Side-chain replacements in a minibinder against a YolD-like protein

The target was a YolD-like protein from Priestia koreensis, or possibly one domain of it. Its site lay across several strands and adjoining loops, and the binder was a helical chain of 77 residues. The complexes described here were all modeled, and every binding outcome is a prediction drawn from those models rather than a measurement.

Target sequence: MKKWQPFASIPEQFQGIRSLVSAQSKIIKPVLEQDQEDRMNYLLKTALHNDQLVYLTYYHDGELRTEMGRIKKVMLYGTTLQFVDTFNEQHERLLTDVVDVQLI

Starting binder sequence: SQVADEARRARKKSKKELRRRIGIAGDIIRSIPAMIEDTARNGGGSPEAQRRIDLLNRLAALMQMHKNIDQEALAAQ

The predicted pose of the binder on its target:
Amino acid sequence: MKKWQPFASIPEQFQGIRSLVSAQSKIIKPVLEQDQEDRMNYLLKTALHNDQLVYLTYYHDGELRTEMGRIKKVMLYGTTLQFVDTFNEQHERLLTDVVDVQLI
Amino acid sequence: SQVADEARRARKKSKKELRRRIGIAGDIIRSIPAMIEDTARNGGGSPEAQRRIDLLNRLAALMQMHKNIDQEALAAQ
């Protein structure tokens, strides 16, 4: 009945393409909708208040990157957050570069 | 790429720092199976429990990436 070429194979196509052009491909920084921003701000506040581990995804130099750690401070006037990773190494991230926060 | 950037940073680290990081990653990797079991037991098959299990598996993969990078940098010194 159905030829075996479903849309579900798109991620595999991207994996192959990514390995061929990884040094040349850059994405544009994602723009969050207002409700995505509100959800992210709620999760950031929750993680900070409870000193909770998070999976942080952020934009860096044309790609999305992910690390695990704890959010120790959010400096709204400075538009940054302090993130301490699982190796106890501190990073300062621009809030505008953060695209996703997932509580662990 | 994240791997390439982390490999560059790892080459600048001392042996002591690399060994510390390798130990931490190993400890986290070893702890994750129990966390997954606890999540599965407490979650009753809920979508929220499965999401947390998926995140724990992604965490294990991330820690393994860092451990591999640091071990390679340590061996190169």
């Amino acid at each position: 009945m159905k030829k075996w070429q479903p849309f579900a194979s798109i991620p595999e196509q991207f994996q192959g393409i990514r390995s061929l052009v990884s040094a040349q491909s850059k994405i544009i920084k994602p723009v969050l909708e207002q409700d995505q921003e509100d959800r992210m701000n709620y999760l950031l506040k929750t993680a900070l208040h409870n000193d909770q581990l998070v999976y942080l995804t952020y934009y860096h130099d044309g790609e999305l990157r992910t690390e695990m750690g704890r959010i120790k401070k959010v400096m709204l006037y400075g538009t940054t957050l302090q993130f301490v990773d699982t190796f106890n190494e501190q990073h300062e991230r621009l809030l505008t570069d953060v695209v996703d926060v997932q509580l662990i | 790429s994240q791997v390439a950037d982390e490999a560059r940073r790892a080459r600048k680290k001392s042996k002591k720092e690399l060994r510390r990081r390798i130990g931490i990653a190993g400890d986290i990797i070893r702890s994750i199976p129990a966390m997954i079991e606890d999540t599965a037991r407490n979650g009753g098959g809920s979508p929220e429990a499965q999401r947390r299990i998926d995140l724990l598996n992604r965490l294990a993969a991330l820690m393994q990436m860092h451990k591999n990078i640091d071990q390679e940098a340590l061996a190169a010194q």

On the target, the strands presented Y55, E63, R65, T66, E67, M68, E89, Q102 and L103, while loops supplied T86, F87 and I104. The binder's first helix lay by target R65 and E67, its second covered T86, F87 and E89, and its third ran from I104 past Y55 and M68 to F87. Each mutant was made from, and compared with, the best design so far, which I call the working design. All replacements were in the binder.

R58T was expected to lower affinity for the target sharply. Binder R58, in the third helix, had packed against target Y55 and hydrogen-bonded to Q102. Threonine is probably too short to do either, and its branched side chain suits a helix poorly. No reliable pose emerged, so that explanation is an inference from the starting contacts.

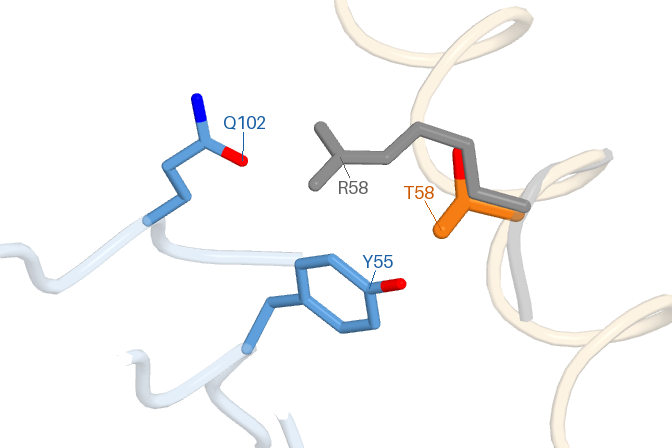
R58T laid onto the earlier pose, with the old side chain in gray, the new one in orange, and target Y55 and Q102 in blue. Each close-up shows one of several predicted models, with close polar atoms joined by dashes; the discussion ignores those that don't recur across predictions.

R52I yielded a much looser predicted binder, again without a dependable pose. Binder R52, also in the third helix, had lain against the target's terminal I104 and donated a hydrogen bond to its backbone. Isoleucine could offer a greasy surface, but its side chain has no donor, which may have been what this spot required.

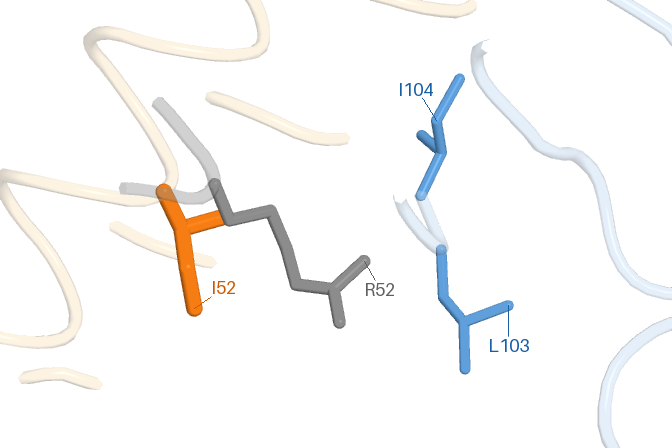
R52I laid onto the earlier pose, beside target L103 and I104.

Predicted binding after E17D+R20Q deteriorated greatly, and the complex could not be modeled with confidence. In the binder's second helix, E17 had sat uncomfortably near the like charge of target E89, while R20 formed a salt bridge to E89 and a hydrogen bond to the F87 backbone. Aspartate kept the negative charge and glutamine removed the positive one, plausibly a poor balance beside a glutamate, although neither was tested alone.

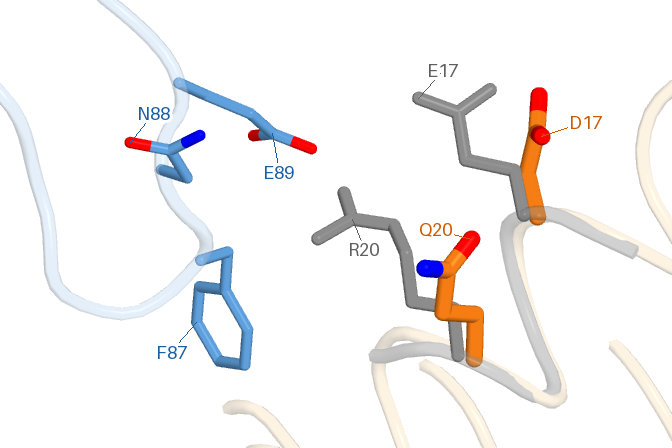
E17D+R20Q laid onto the earlier pose, near target F87, N88 and E89.

R52L+L59I seemed to diminish predicted affinity severely, leaving the binder's placement uncertain. Leucine at 52 could not preserve the hydrogen bond to the target's I104 backbone, and isoleucine at 59 reshaped a third-helix side chain that had rested on target M68. The earlier result at 52 made that position a suspect, but the pair could not be separated.

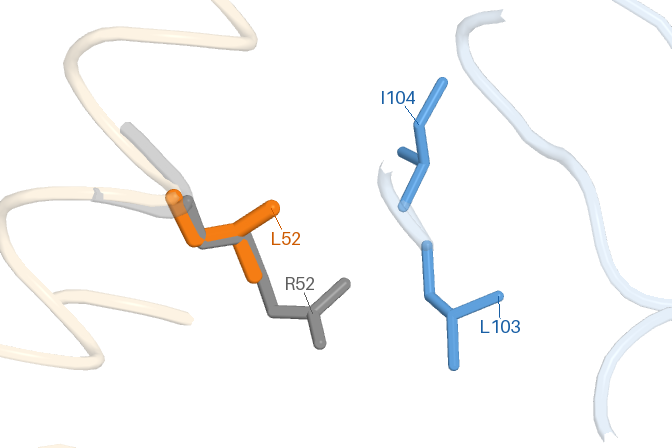
R52L laid onto the earlier pose, next to target L103 and I104.

Predicted affinity after R51F was greatly reduced, with no convincing complex. Binder R51 had only grazed target Q102 and L103 from the third helix. Phenylalanine exchanged a flexible charge for a rigid ring, but such marginal contacts did not explain so large an effect.

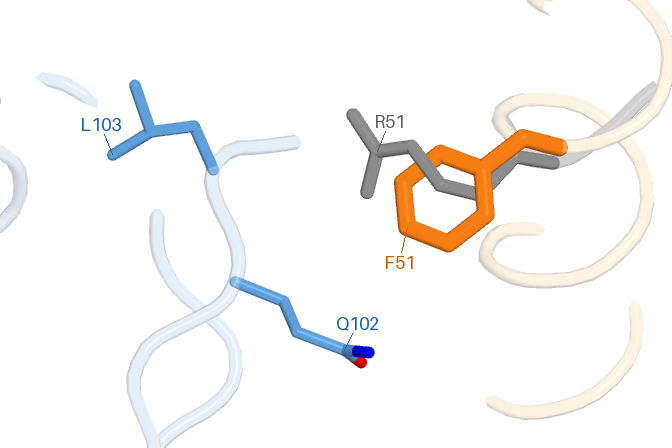
R51F laid onto the earlier pose, near target Q102 and L103.

With Q2E+R58Q, the modeled association deteriorated badly and no pose could be trusted. Binder Q2, in the first helix, had packed on target R65 and hydrogen-bonded to E67 and the T66 backbone. Glutamate would lose the amide donor and put a negative charge beside E67. Glutamine at 58 remained polar but had less reach toward Y55 and Q102, so either replacement could have contributed.

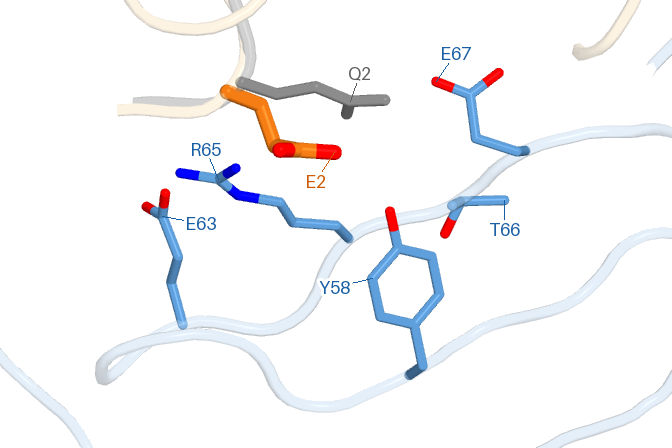
Q2E laid onto the earlier pose, with target Y58, E63, R65, T66 and E67.

I28S+H66V was expected to weaken binding considerably, and gave no settled pose. Binder I28, in the second helix, had covered target T86, while H66, in the third, hydrogen-bonded to E67 and leaned on F87. Serine offered little packing surface, and valine had neither a ring nor a polar group. Both losses were plausible causes.

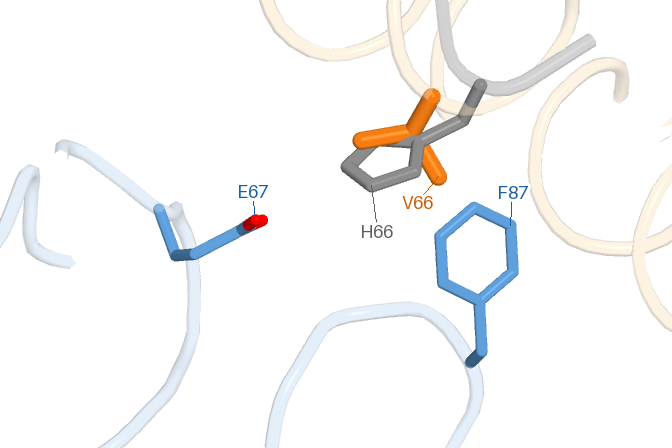
H66V laid onto the earlier pose, facing target E67 and F87.

S1Y, applied to the working design, yielded a looser predicted binder. The binder's terminal serine had only brushed target E63 and R65, whereas the tyrosine mutant made a backbone hydrogen bond to E63. Binder L55 and L59 also gained backbone hydrogen bonds to target Y55, but I28 lost its packing on T86 and L55 its packing on Q102. The added bonds apparently did not compensate for a shifted fit.

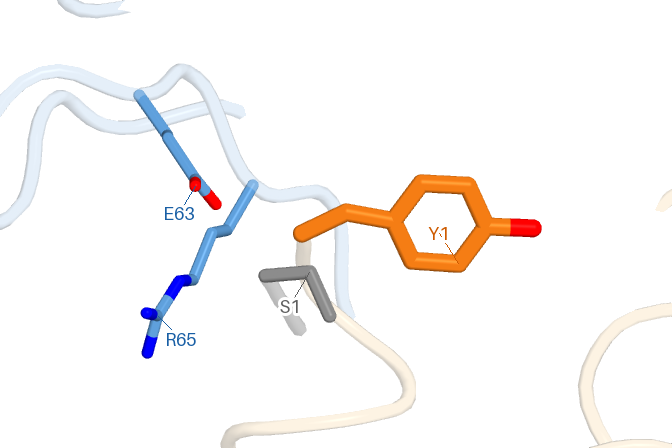
S1Y at the start of the binder, with target E63 and R65.

Predicted binding after L59A improved greatly, and this mutant became the working design. Alanine still packed on target M68, as leucine had. It favors helices and may have let the third helix settle more comfortably against the strands, though the retained contact alone did not account for the gain. In this model binder R58 kept its packing on Y55 without the Q102 hydrogen bond, and R52 held I104 through the backbone bond alone.

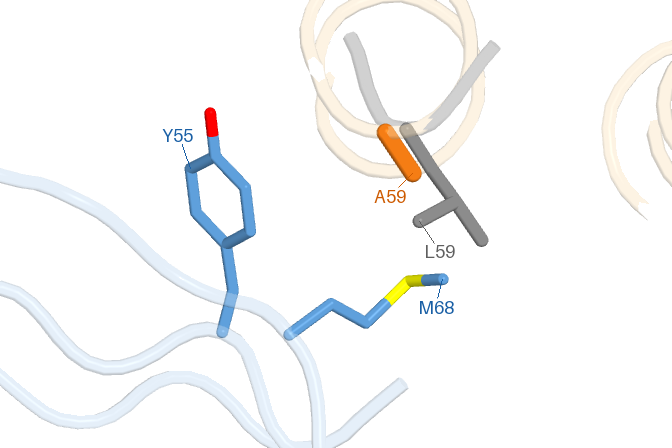
L59A beside target Y55 and M68.

I24L+R58F seemed to diminish computed affinity drastically, with no credible pose. Binder I24 had packed on target F87 from the second helix, and leucine would present the same bulk in a different shape. Phenylalanine at 58 might in principle stack on target Y55, but it lacks the flexibility and charge of arginine. This mutant could not apportion the loss between them.

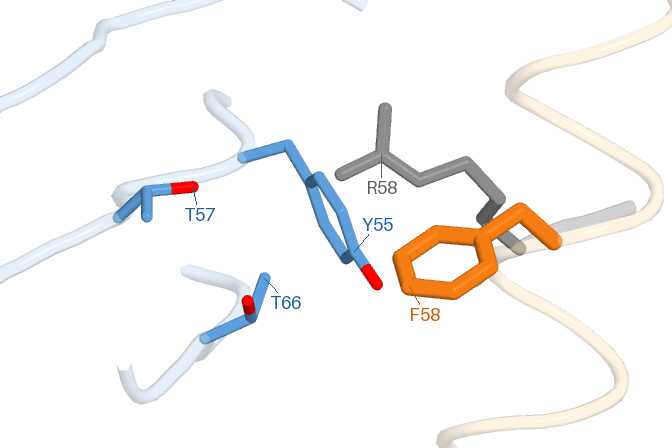
R58F laid onto the earlier pose, near target Y55, T57 and T66.

Predicted affinity after R21L+A25W fell steeply, and the binding mode became uncertain. Both second-helix residues of the binder had touched target F87, and R21 also formed a salt bridge with E89. Leucine could not keep that bridge, while tryptophan may have crowded a place where a methyl group already reached the ring.

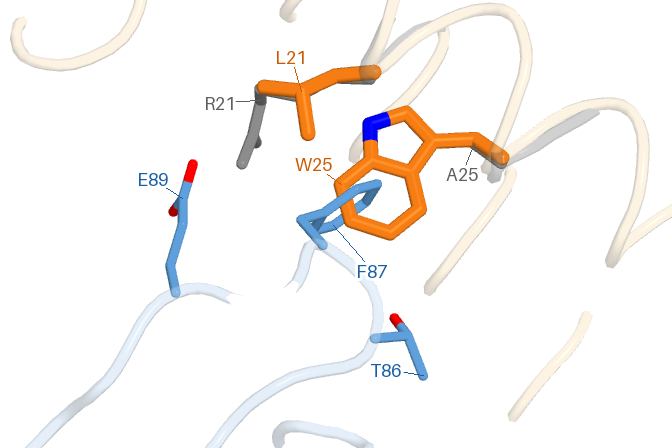
R21L+A25W laid onto the earlier pose, against target T86, F87 and E89.

With K13E+R58E, the predicted association deteriorated heavily and no firm pose remained. Binder K13, in the loop after the first helix, had paired with target E89, so reversing its charge would turn attraction into repulsion. Glutamate at 58 also reversed a charge and shortened the side chain lying on target Y55. Their separate effects were unknown.

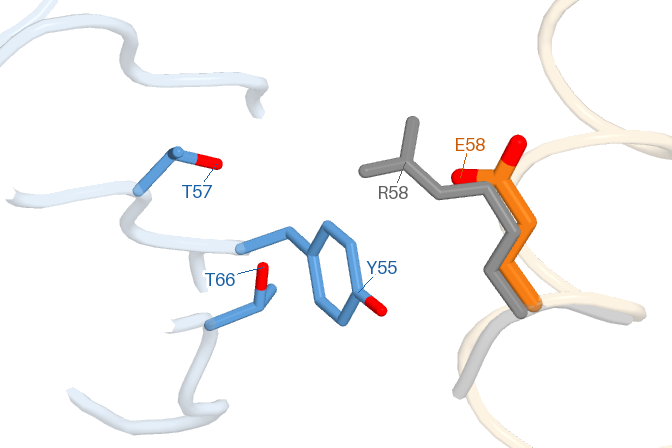
R58E laid onto the earlier pose, with target Y55, T57 and T66.

R52F was expected to lower affinity substantially, and it too lacked a reliable pose. Like isoleucine and leucine, phenylalanine had no side-chain donor for the backbone of target I104. The agreement among these differently shaped hydrophobic residues suggested that the polar end of binder R52 mattered more than its bulk.

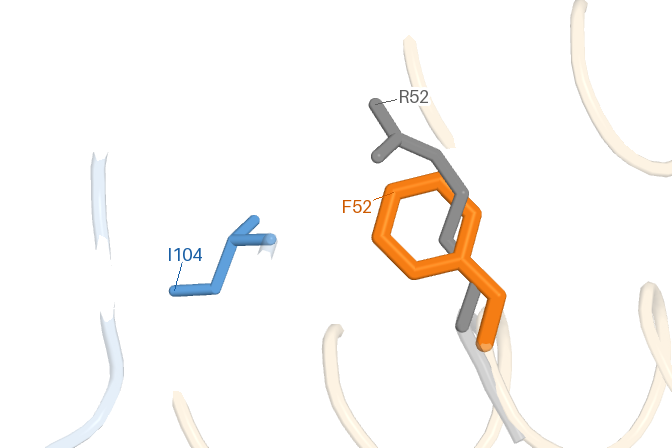
R52F laid onto the earlier pose, beside target I104.

S1N+M63L yielded a far looser predicted binder. Asparagine kept the backbone hydrogen bond that binder S1 now made to target R65. In the third helix, M63 had spanned target M68 and F87, whereas leucine reached only M68. Binder I28 also lost its packing on M68 and T86, although L55 gained a backbone hydrogen bond to Y55. Poorer packing around the target's loop was a plausible cause, but could not be assigned to one replacement.

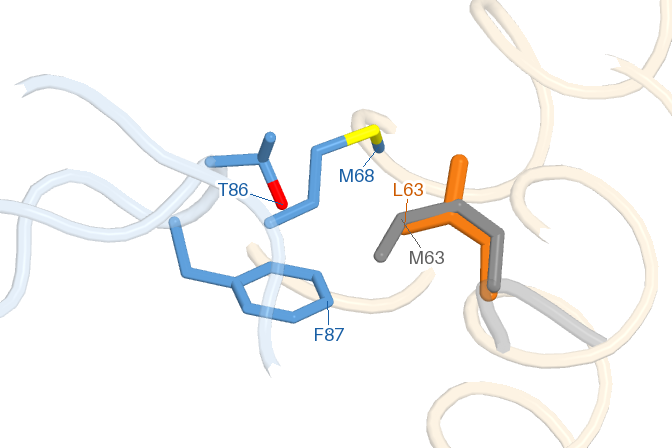
M63L among target M68, T86 and F87.

Predicted binding after K13L+R51W improved, and both replacements passed into the working design. Tryptophan packed on target Q102, which arginine had scarcely reached, while leucine gave up the K13 salt bridge to E89 and made no lasting contact. Binder R9 traded its proximity to target R65 for a salt bridge with E89; meanwhile R20 lost its bridge to E89, and M63 its contact with F87. The broad indole may have helped, but it was never isolated, and phenylalanine at 51 had fared poorly in the starting design, so aromatic character alone was no explanation.

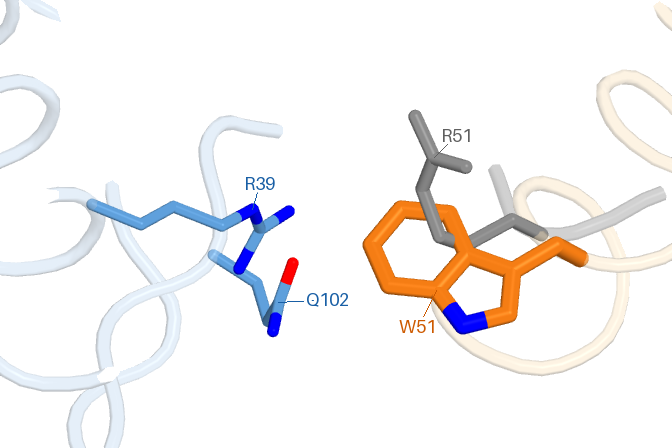
R51W with target R39 and Q102.

R58F seemed to diminish predicted affinity sharply, leaving no trustworthy pose. This time the replacement stood alone, showing that a ring was a poor substitute for the arginine lying on target Y55. Every variant at binder position 58 had lost both the positive charge and the long flexible chain, and either could have been important.

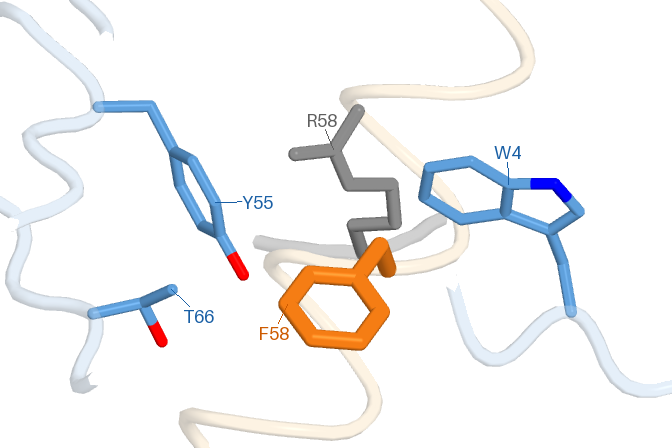
R58F laid onto the earlier pose, with target W4, Y55 and T66.

Predicted affinity after D70A improved, and the replacement was carried forward. Neither aspartate nor alanine at this third-helix position of the binder touched the target consistently, so contacts did not explain the gain. Alanine may have steadied the helix, or removing a negative charge may have suited a site with several glutamates.

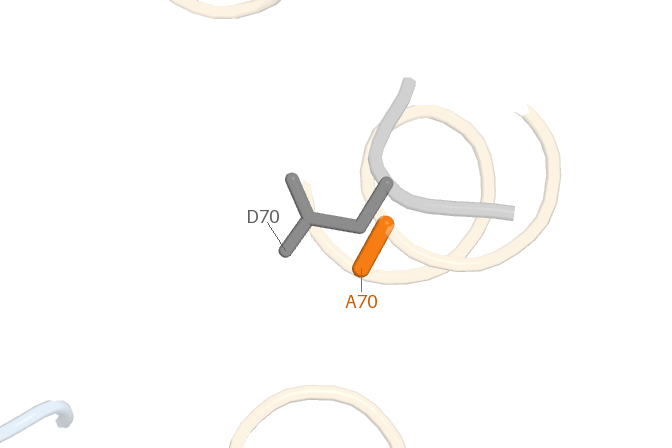
D70A in the binder, with no target residue near enough to be drawn.

With R20P, the modeled association deteriorated. Binder R20 had hydrogen-bonded to the backbone of target F87, whereas proline made no persistent contact, and binder L55 also lost its packing on I104. Proline lacks a donor and tends to disturb helices, so the cost may have come from the lost bond, a distorted second helix, or both.

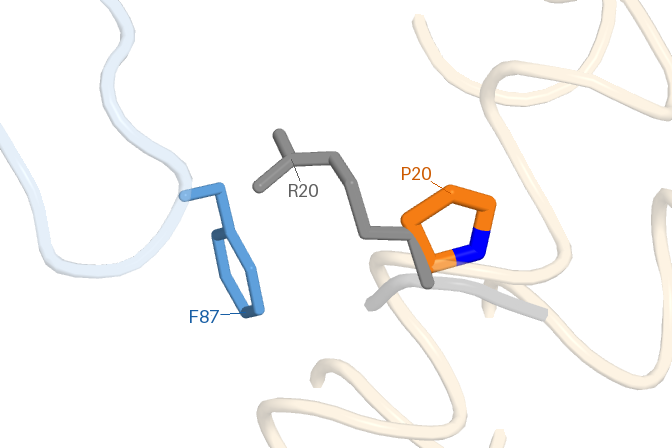
R20P near target F87.

A59I was expected to leave affinity about intact, and the working design retained alanine. Isoleucine touched target Y55 and I104 as well as M68, but binder L55 lost I104, and L62 and M63 lost M68. It appeared to take over packing from its neighbors with no net benefit. This also showed that small size was not essential at 59 in this background.

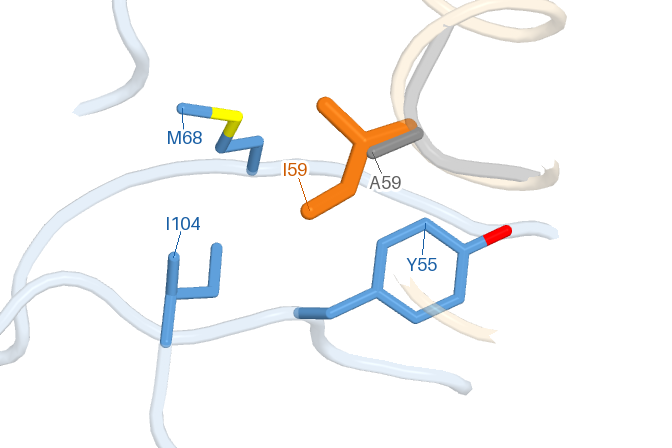
A59I with target Y55, M68 and I104, the old binder laid onto the new pose.

The best design overall carried K13L+R51W+L59A+D70A. It was predicted to bind far better than the starting binder, and its interface was modeled with confidence.

Final binder sequence: SQVADEARRARKLSKKELRRRIGIAGDIIRSIPAMIEDTARNGGGSPEAQWRIDLLNRAAALMQMHKNIAQEALAAQ

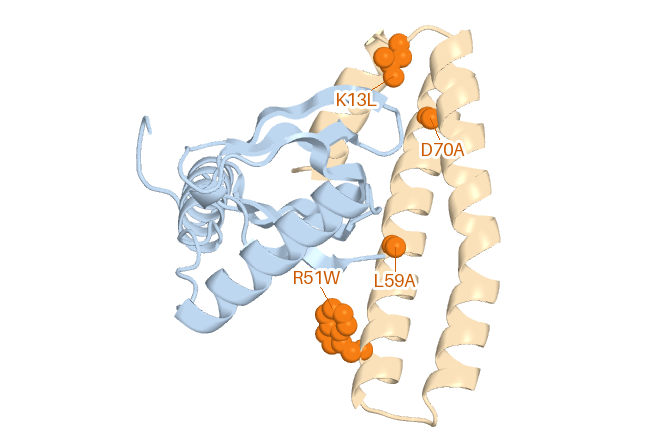
The whole final complex, with the target in pale blue, the binder in pale orange, and side chains that differ from the start as orange spheres.

For this target, the predictions favored a third helix with arginine at 52 to bond to the I104 backbone and arginine at 58 to lie on Y55. Between and beyond them, binder L55, L62 and M63 supplied hydrophobic cover for the patch around target Y55 and M68, and H66 combined a hydrogen bond to E67 with packing on F87. Alanine or isoleucine suited position 59, with alanine clearly preferred to the original leucine. Alanine was also favored at 70, as was tryptophan at 51, over Q102, when paired with leucine at 13.

Around the target's loop, the favored design kept R20 for the F87 backbone, R21 for E89, and the compact nonpolar I24, A25 and I28 for F87 and T86. In its first helix, Q2 bonded to the target's backbone and D5 paired with R65. Apart from R20, these were either changed only in pairs or left untested, so their individual importance was less certain. The predictions argued against hydrophobic replacements at 52, any of the tested substitutes at 58, tyrosine at 1 and proline in the second helix, and they gave little reward for new contacts that came at the expense of existing packing.